User: I have a minibinder aimed at a DUF4412 domain-containing protein from Caulobacteraceae.

Target: MDPRSRRFLNVFAAAVALAALAAPGRAQAPRMAPDFYMTVAVAGFERPMEVRQSGLKRRTDVATGAVVQTFIADRTRGVLTVMTAAGRRRLAILFPLPQQEANAPLPLDMSMFAEARLNRVGAANVAGRPCTVWRYSGYVGSNGTACATADGVVLQFKPDGRRTPLFQATAITFARQDPTWFNVPPDYQMAVLPGVGGNAPALRAPAAPAVPAR

Starting design: MVTDEKRQEVMNKVNEYWKLADEKDGSVEGIDFYAYLLILMFGVLFKRGNKKYANDFDKYSKILEEKL

The two are predicted to dock like this:
């Protein structure tokens, strides 16, 4: 799949309406994404990542001391915004968000397995929440298990060959998330990465002009 | 298909880069490459075609390390 072929307004409403024809006997048919706040332990990271979801938008915060990277995936616009807060630096970089990367950066939605085979193999409790354990085959060329809530939120993701999950939720609250969490603050300077792919997205700059980064 | 060893290597390098940025209060040359390397790391960890993400990660991490 070529991410560049997906930048043409593929976020237009048609992509939103699909999976409603799910076969019987599976996890709940994909819903419009539930709103939640979640903390997630990811293998190799000392601090849990923070995830907020509001409809078709998802924010993920990755913090390492005084440096914070924030990912805002906006499926309505087909854009992934990466914000960096480090010292006085406030930078935002926009990337295309192809459909296959709708779960960026973490695969937290059972829709990520739309092209995989799924078999229900049990139930578990993760982060104080009941979840259905699914065995997937054919995702990212591999097999494994995922534990997902009835609403389709993946609380645990464990590819085969691992002793421990690649990620696991540590807490989750299903609650509305304030829409302002998904905006780029006005003190962020929009940037383009030089030389990356040569085809850095030609998105119009959405940020307020000219607040100097210090 | 990348190995768990490769995934761990990529995560370790990202953590090292962010530790350096934290020690300097974010005043590191190439901080915009740090953001891109994090995108590539998530590609290595979770995305289809993760071998391509790993190859790109190695390329751009080398460029960043030349700036350090």
């Amino acid at each position: 799949m070529d991410p560049r072929s997906r930048r043409f307004l593929n976020v237009f409403a048609a992509a939103v309406a699909l999976a409603a024809l799910a076969a019987p006997g599976r996890a709940q048919a994909p819903r419009m994404a539930p709103d939640f706040y979640m903390t997630v332990a990811v293998a190799g990271f000392e601090r849990p990542m923070e995830v907020r979801q509001s409809g078709l938008k998802r924010r993920t915060d990755v913090a390492t001391g005084a440096v914070v990277q924030t990912f805002i995936a906006d499926r309505t616009r087909g854009v992934l915004t990466v914000m960096t807060a480090a010292g006085r630096r406030r930078l935002a970089i926009l990337f295309p968000l192809p459909q296959q990367e709708a779960n960026a950066p973490l695969p937290l939605d059972m829709s990520m397995f739309a092209e995989a085979r799924l078999n229900r193999v049990g139930a578990a409790n993760v982060a104080g929440r009941p979840c259905t354990v699914w065995r997937y085959s054919g995702y990212v060329g591999s097999n494994g298990t995922a534990c997902a809530t009835a609403d389709g939120v993946v609380l645990q993701f464990k590819p085969d060959g691992r002793r421990t999950p690649l990620f696991q939720a540590t807490a989750i609250t299903f609650a509305r998330q304030d829409p302002t969490w998904f905006n780029v603050p006005p003190d962020y300077q929009m940037a383009v990465l030089p030389g990356v792919g040569g085809n850095a997205p030609a998105l119009r700059a959405p940020a307020a002009p000219a607040v100097p980064a210090r | 298909m990348v190995t768990d060893e490769k995934r761990q290597e990529v995560m370790n390098k990202v953590n090292e880069y962010w530790k350096l940025a934290d020690e300097k209060d974010g005043s590191v040359e190439g901080i915009d490459f740090y953001a891109y390397l994090l995108i590539l790391m998530f590609g290595v960890l979770f995305k289809r075609g993760n071998k391509k993400y790993a190859n790109d990660f190695d390329k751009y991490s080398k460029i960043l390390e030349e700036k350090l």

How does it sit on the target?

Reply: All structures and binding effects here are computed, not measured in a laboratory. The binder's second helix lays A35, L38, I39 and F42 across a largely hydrophobic surface that includes target strand residues F71, V82 and F95. At the end of that helix, F46 sits among target L106, P107, F157, L166 and F167. The first helix runs alongside, placing W18 against target T64, V67 and Q69.

User: What happens with the binder edits V28->Q and F46->H?

Reply: Predicted affinity falls sharply. In the starting design, V28 only grazes target R89, while F46 occupies a hydrophobic pocket. The mutant has no reliable modelled placement. Polar histidine may suit that pocket poorly, but the two edits cannot be separated.

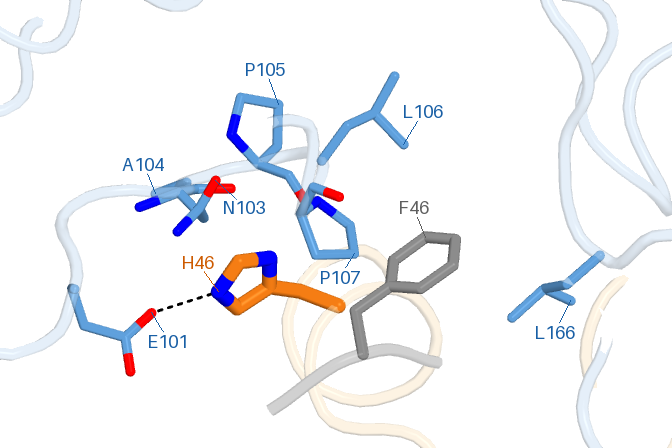
Binder F46->H is shown near target P105, L106, P107 and L166, with the old side chain gray, the new one orange and target residues blue. The close-ups each come from a single predicted structure, whose polar contacts are dashed; some don't hold up in repeat predictions, and the text doesn't count them.

User: How about D4->E with F33->Y?

Reply: The prediction is about level, so the starting design stays. In the first helix, E4 brushes target R162, where D4 has no steady partner. In the second, Y33 rests on target L193, which F33 only skims. Binder D25 loses its backbone hydrogen bond with target G87, so small gains and losses may cancel.

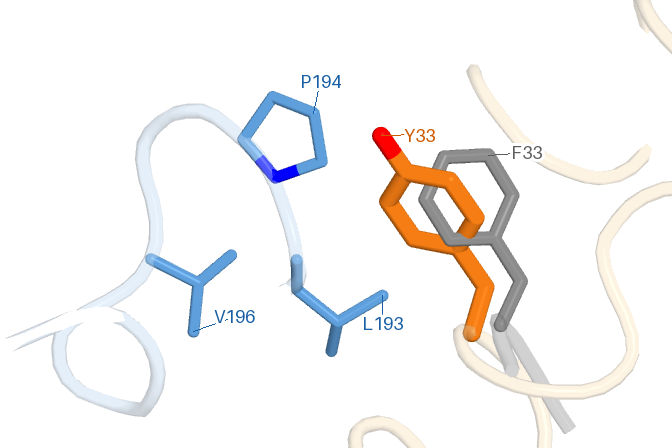
Binder F33->Y is shown beside target L193, P194 and V196.

User: And N15->Y with D25->I?

Reply: This mutant comes out far behind in the prediction. Originally, N15 in the first helix hydrogen-bonds to the backbone of target G44, and loop residue D25 pairs backbone to backbone with target G87. Bulkier, greasier side chains could disturb either arrangement, though the new pose is too uncertain to tell.

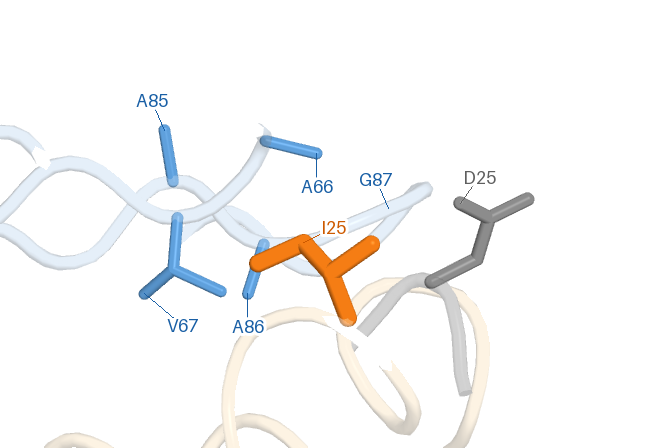
Binder D25->I is overlaid on the earlier pose near target A85, A86 and G87.

User: What does F46->M do alone?

Reply: It causes a large fall in predicted affinity, and no dependable pose emerges. Methionine is hydrophobic but flexible, and lacks phenylalanine's flat ring. The pocket around target L106 and F157 therefore seems to need a particular shape as well as a nonpolar occupant.

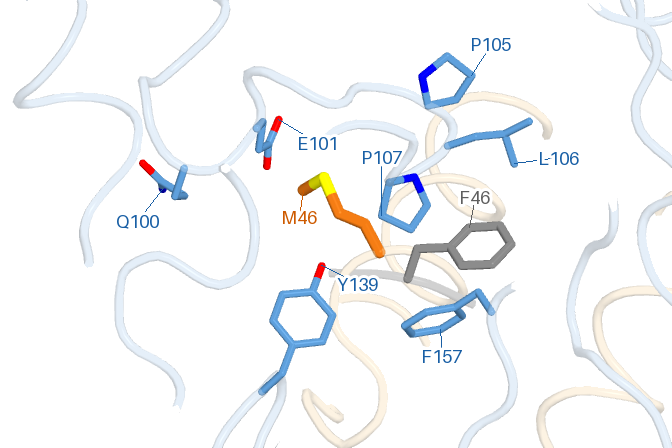
Binder F46->M is overlaid on the earlier pose near target L106, P107, Y139 and F157.

User: What about I31->W with R48->I?

Reply: The pair comes out behind in the prediction, and the binder sits differently. I31, early in the second helix, lies against target A86 and R89, whereas W31 meets target P194. Loop residue R48 gives up its salt bridge with target E115, and I48 lies on target P105 and L106. The new hydrophobic contacts apparently do not repay the loss of the original arrangement.

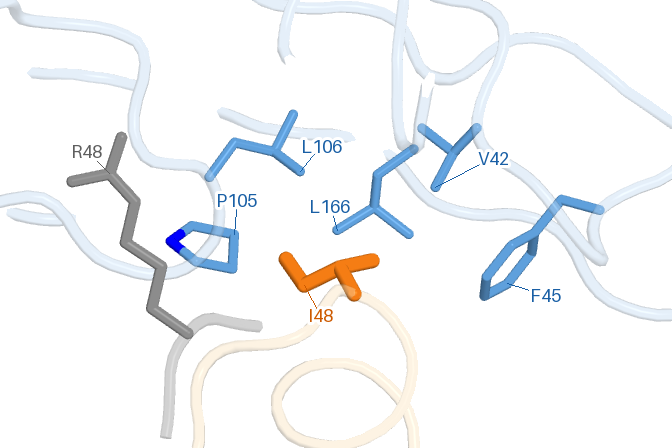
Binder R48->I is shown near target F45, P105 and L106, with the old binder overlaid on the new pose.

User: How do D4->W and F42->L fare?

Reply: Predicted affinity drops steeply, with no trustworthy placement. D4 has no steady contact to lose, but F42 in the second helix nestles among target M49, F71, P105 and L106. The smaller leucine may underfill that space, although an effect of the tryptophan cannot be excluded.

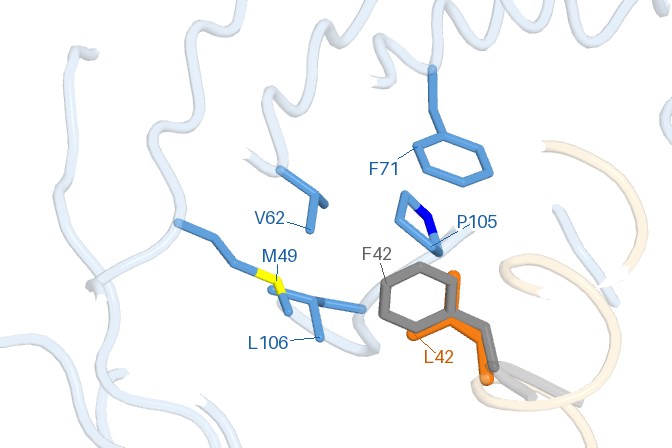
Binder F42->L is overlaid on the earlier pose among target M49, V62, F71, P105 and L106.

User: What if I39->E is paired with F46->Y?

Reply: The prediction puts this mutant far behind and leaves its pose unresolved. I39 normally touches target F71, V82 and F95, where burying a glutamate's charge would probably be costly. Tyrosine also adds a hydroxyl to a ring with nonpolar neighbours. Either edit could be responsible.

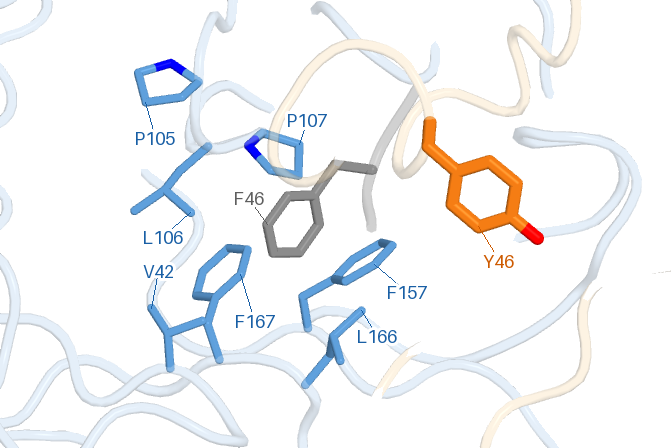
Binder F46->Y is overlaid on the earlier pose near target L106, F157, L166 and F167.

User: And D4->L with F46->V?

Reply: Predicted affinity falls a long way, and the new contacts cannot be assigned reliably. Valine is probably too short to reach across the pocket to target F157 and F167 as F46 does. That seems a likelier cause than replacing the unengaged D4, though both change together.

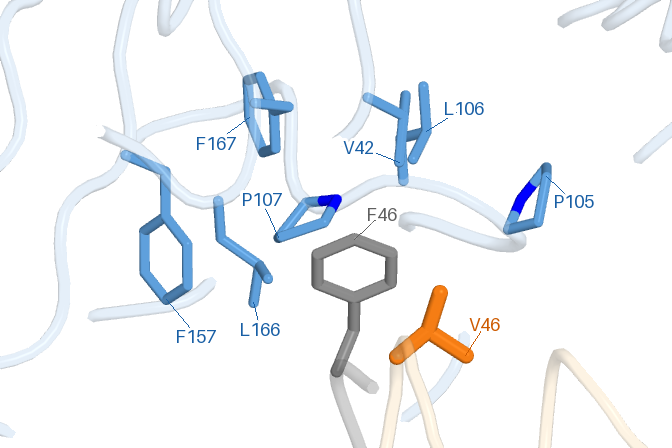
Binder F46->V is overlaid on the earlier pose near target P107, F157 and F167.

User: What comes of Y36->F with F46->I?

Reply: This mutant lands far behind in the prediction, without a settled pose. Y36 in the second helix lies on target F95, L193 and V196, and its edit keeps the ring while removing the hydroxyl. Isoleucine at 46 branches close to the backbone and may fit the pocket poorly, but its share of the loss is unknown.

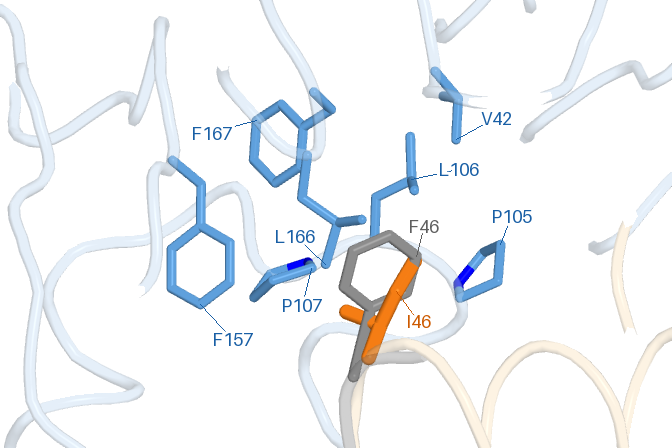
Binder F46->I is overlaid on the earlier pose near target V42, L106, F157 and L166.

User: How does F46->L do by itself?

Reply: Predicted affinity falls, though less severely than with methionine. Leucine branches at the same carbon as phenylalanine, so it may imitate more of the ring's packing against target L106 and F157. That is tentative, because this pose is also uncertain. The starting design remains the best design so far.

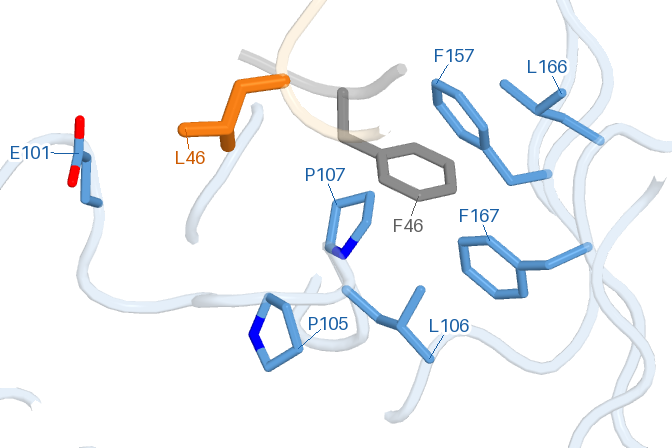
Binder F46->L is overlaid on the earlier pose near target L106, P107, F157 and F167.

User: What about M11->I?

Reply: Predicted affinity rises sharply, making this the best design so far. M11 in the first helix only skims target A43 and G44, whereas I11 settles against target G44 and F45. A compact, less flexible side chain plausibly fits this loop better.

The pose shifts too. Binder V14 and N15 gain contact with target T64, and N15 moves its hydrogen bond from the backbone of target G44 to that of G65. Binder D22 lets go of target G65 and A66.

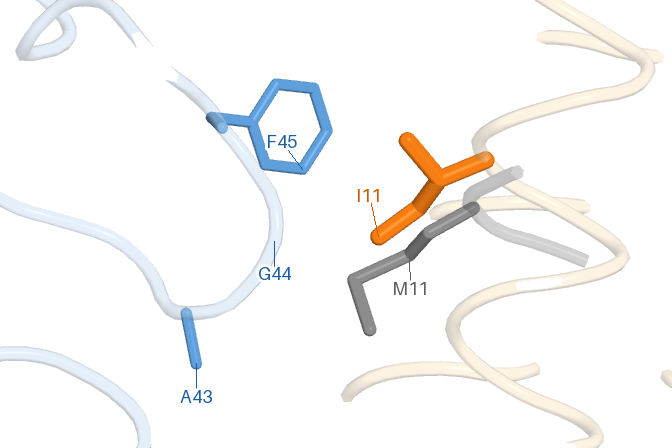
Binder M11->I is shown beside target A43, G44 and F45.

User: With I11 carried forward, what do W18->L and F46->W do?

Reply: They come out far behind in the prediction. W18 spans target T64, V67, Q69, T84 and A86, while L18 keeps only T64. In a shifted pose, W46 stays in the pocket and hydrogen-bonds to the backbone of target P105, but loses target V42 and the bond to Y139. Lost coverage at 18 and an oversized ring at 46 could both contribute.

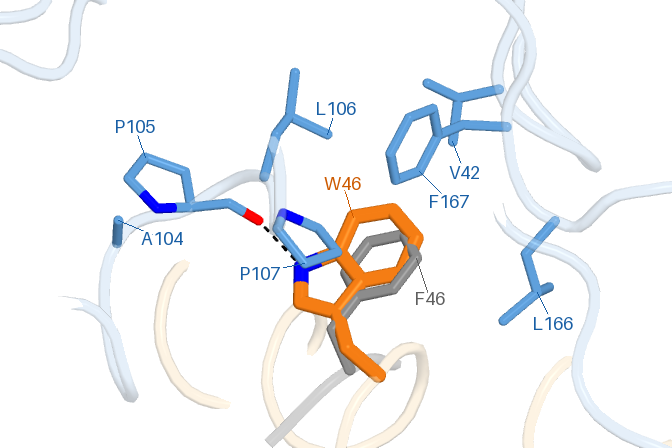
Binder F46->W is shown among target P105, L106, P107, L166 and F167.

User: How about K47->R with E66->K?

Reply: There is a large fall in predicted affinity. Loop residue K47 forms a salt bridge with target E101 and a hydrogen bond to the backbone of target N103, while R47 merely grazes target E101 and Y139. In the third helix, E66 lightly touches target R214, and K66 has no steady partner. Despite gains elsewhere, such as binder Y53 bonding to target E101, arginine's different geometry or the charge reversal may be costly.

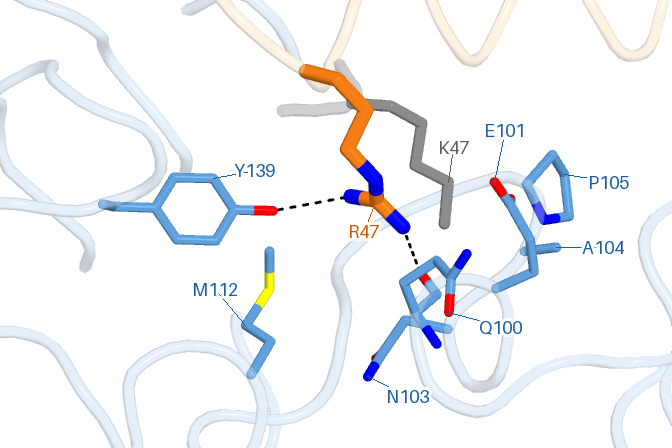
Binder K47->R is shown near target E101, N103 and Y139.

User: And D32->I with F33->I?

Reply: This mutant comes out ahead in the prediction and becomes the best design so far. In the second helix, D32 touches target I93, while I32 also reaches target A191 and L193. I33 loses the contact F33 makes with target P209. The pose shifts, bringing binder V28 onto target R89 and L91 and taking binder V14 and N15 off target T64. Replacing a charge on a hydrophobic patch is a plausible benefit, but neither edit is tested alone.

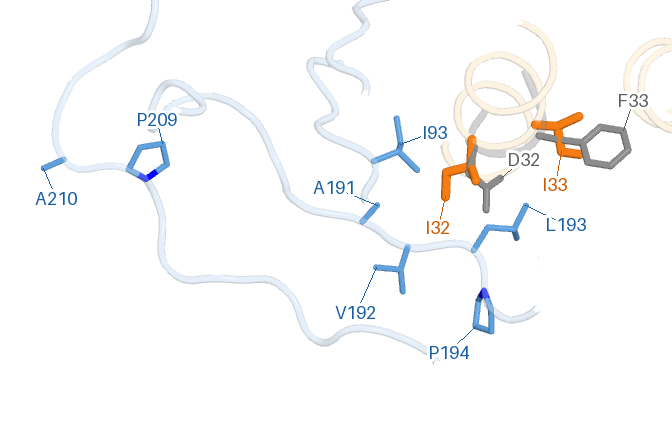
Binder D32->I and F33->I are shown near target I93, A191, L193 and P209.

User: Building on that, what happens with W18->R and I39->Y?

Reply: Predicted affinity falls steeply. W18 rests on target V67, whereas R18 meets target T64. I39 contacts target L80, V82 and F95, while Y39 keeps L80 and trades the others for F71 as the pose shifts. The larger ring may seat the helix less well on the strands, and losing tryptophan's broad face may add to the cost.

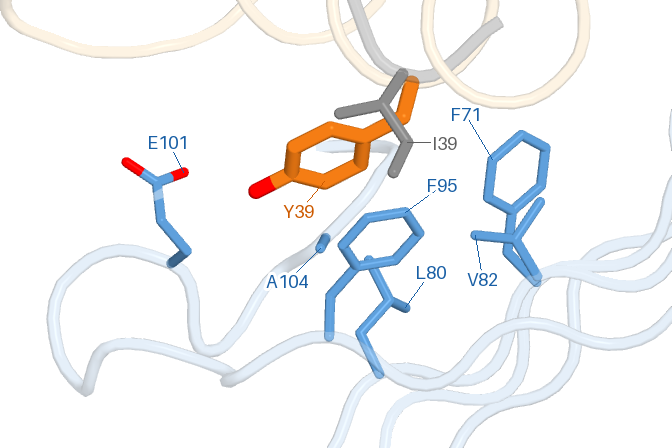
Binder I39->Y is shown among target F71, L80, V82 and F95.

User: What do G26->A and R48->P give?

Reply: Predicted affinity rises, and both loop edits join the best design so far. A26 keeps the backbone hydrogen bond that G26 makes to target R89. R48 brushes target R162, while P48 brushes target V140 and S142. With a shift in pose, binder M1 meets target G141 and binder D25 meets target R88, though binder R7 loses a hydrogen bond to target A43. These contacts do not clearly explain the gain. Stiffer loops or less positive charge near target R162 might help.

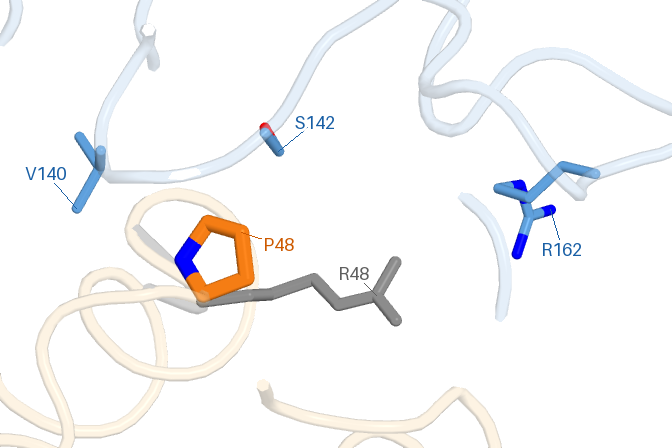
Binder R48->P is shown near target V140, S142 and R162.

User: What about R7->W with I39->F?

Reply: The mutant comes out far behind in the prediction. R7 in the first helix touches target L166 and sits near the like charge of target R162, while W7 lies against target V42, F45 and L166. That looks favorable, but F39 exchanges target V82 and F95 for F71, as tyrosine does. The pose shifts, and binder W18 loses its hydrogen bond to the backbone of target A85. The repeated pattern suggests that rings fit poorly at 39, although no mutant isolates this.

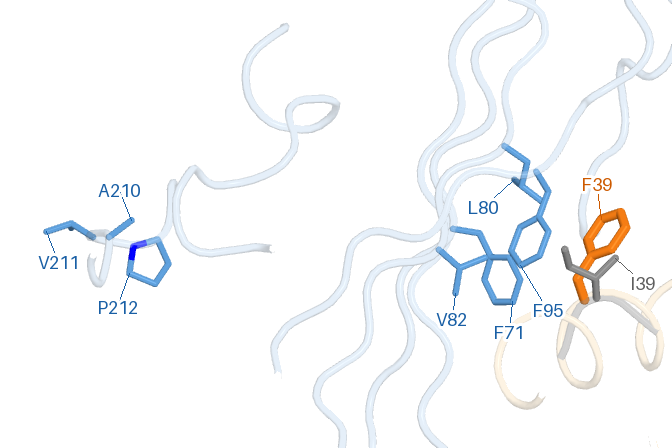
Binder I39->F is shown among target F71, L80, V82 and F95.

User: Which design is best overall?

Reply: The one carrying M11->I, G26->A, D32->I, F33->I and R48->P. It comes out far ahead of the starting design in the prediction, with a confidently modelled interface.

Final design: MVTDEKRQEVINKVNEYWKLADEKDASVEGIIIYAYLLILMFGVLFKPGNKKYANDFDKYSKILEEKL

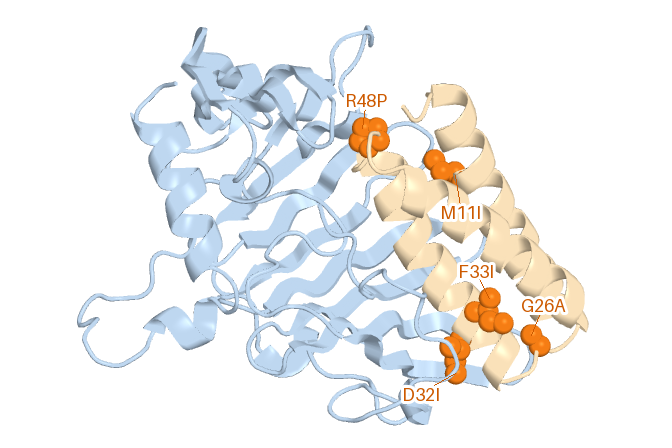
The whole final complex is shown with the target pale blue, the binder pale orange and side chains that differ from the start as orange spheres.

User: What does this target want from a binder?

Reply: The predictions favor a closely fitted hydrophobic helix across the target's strands. The clearest preference is phenylalanine at binder position 46, in the pocket formed by target L106, P107, F157, L166 and F167. On the weaker evidence of paired edits, they also favor keeping aromatic F42 and W18, branched I39, and K47.

Around that core, they favor isoleucine at 11 against target G44 and F45, the only gain traced to a single edit. A nonpolar residue at 32, facing target I93 and L193, and the less flexible loop residues A26 and P48 accompany further predicted gains. Polar contacts complete the modelled interface: binder D4 and D25 form salt bridges with target R162 and R88, and binder Y34 hydrogen-bonds to target Q69.

The predictions argue against replacing F46 and, less certainly, against a charge or ring at 39 or smaller side chains at 18 and 42. At these positions, shape appears to matter as much as hydrophobicity.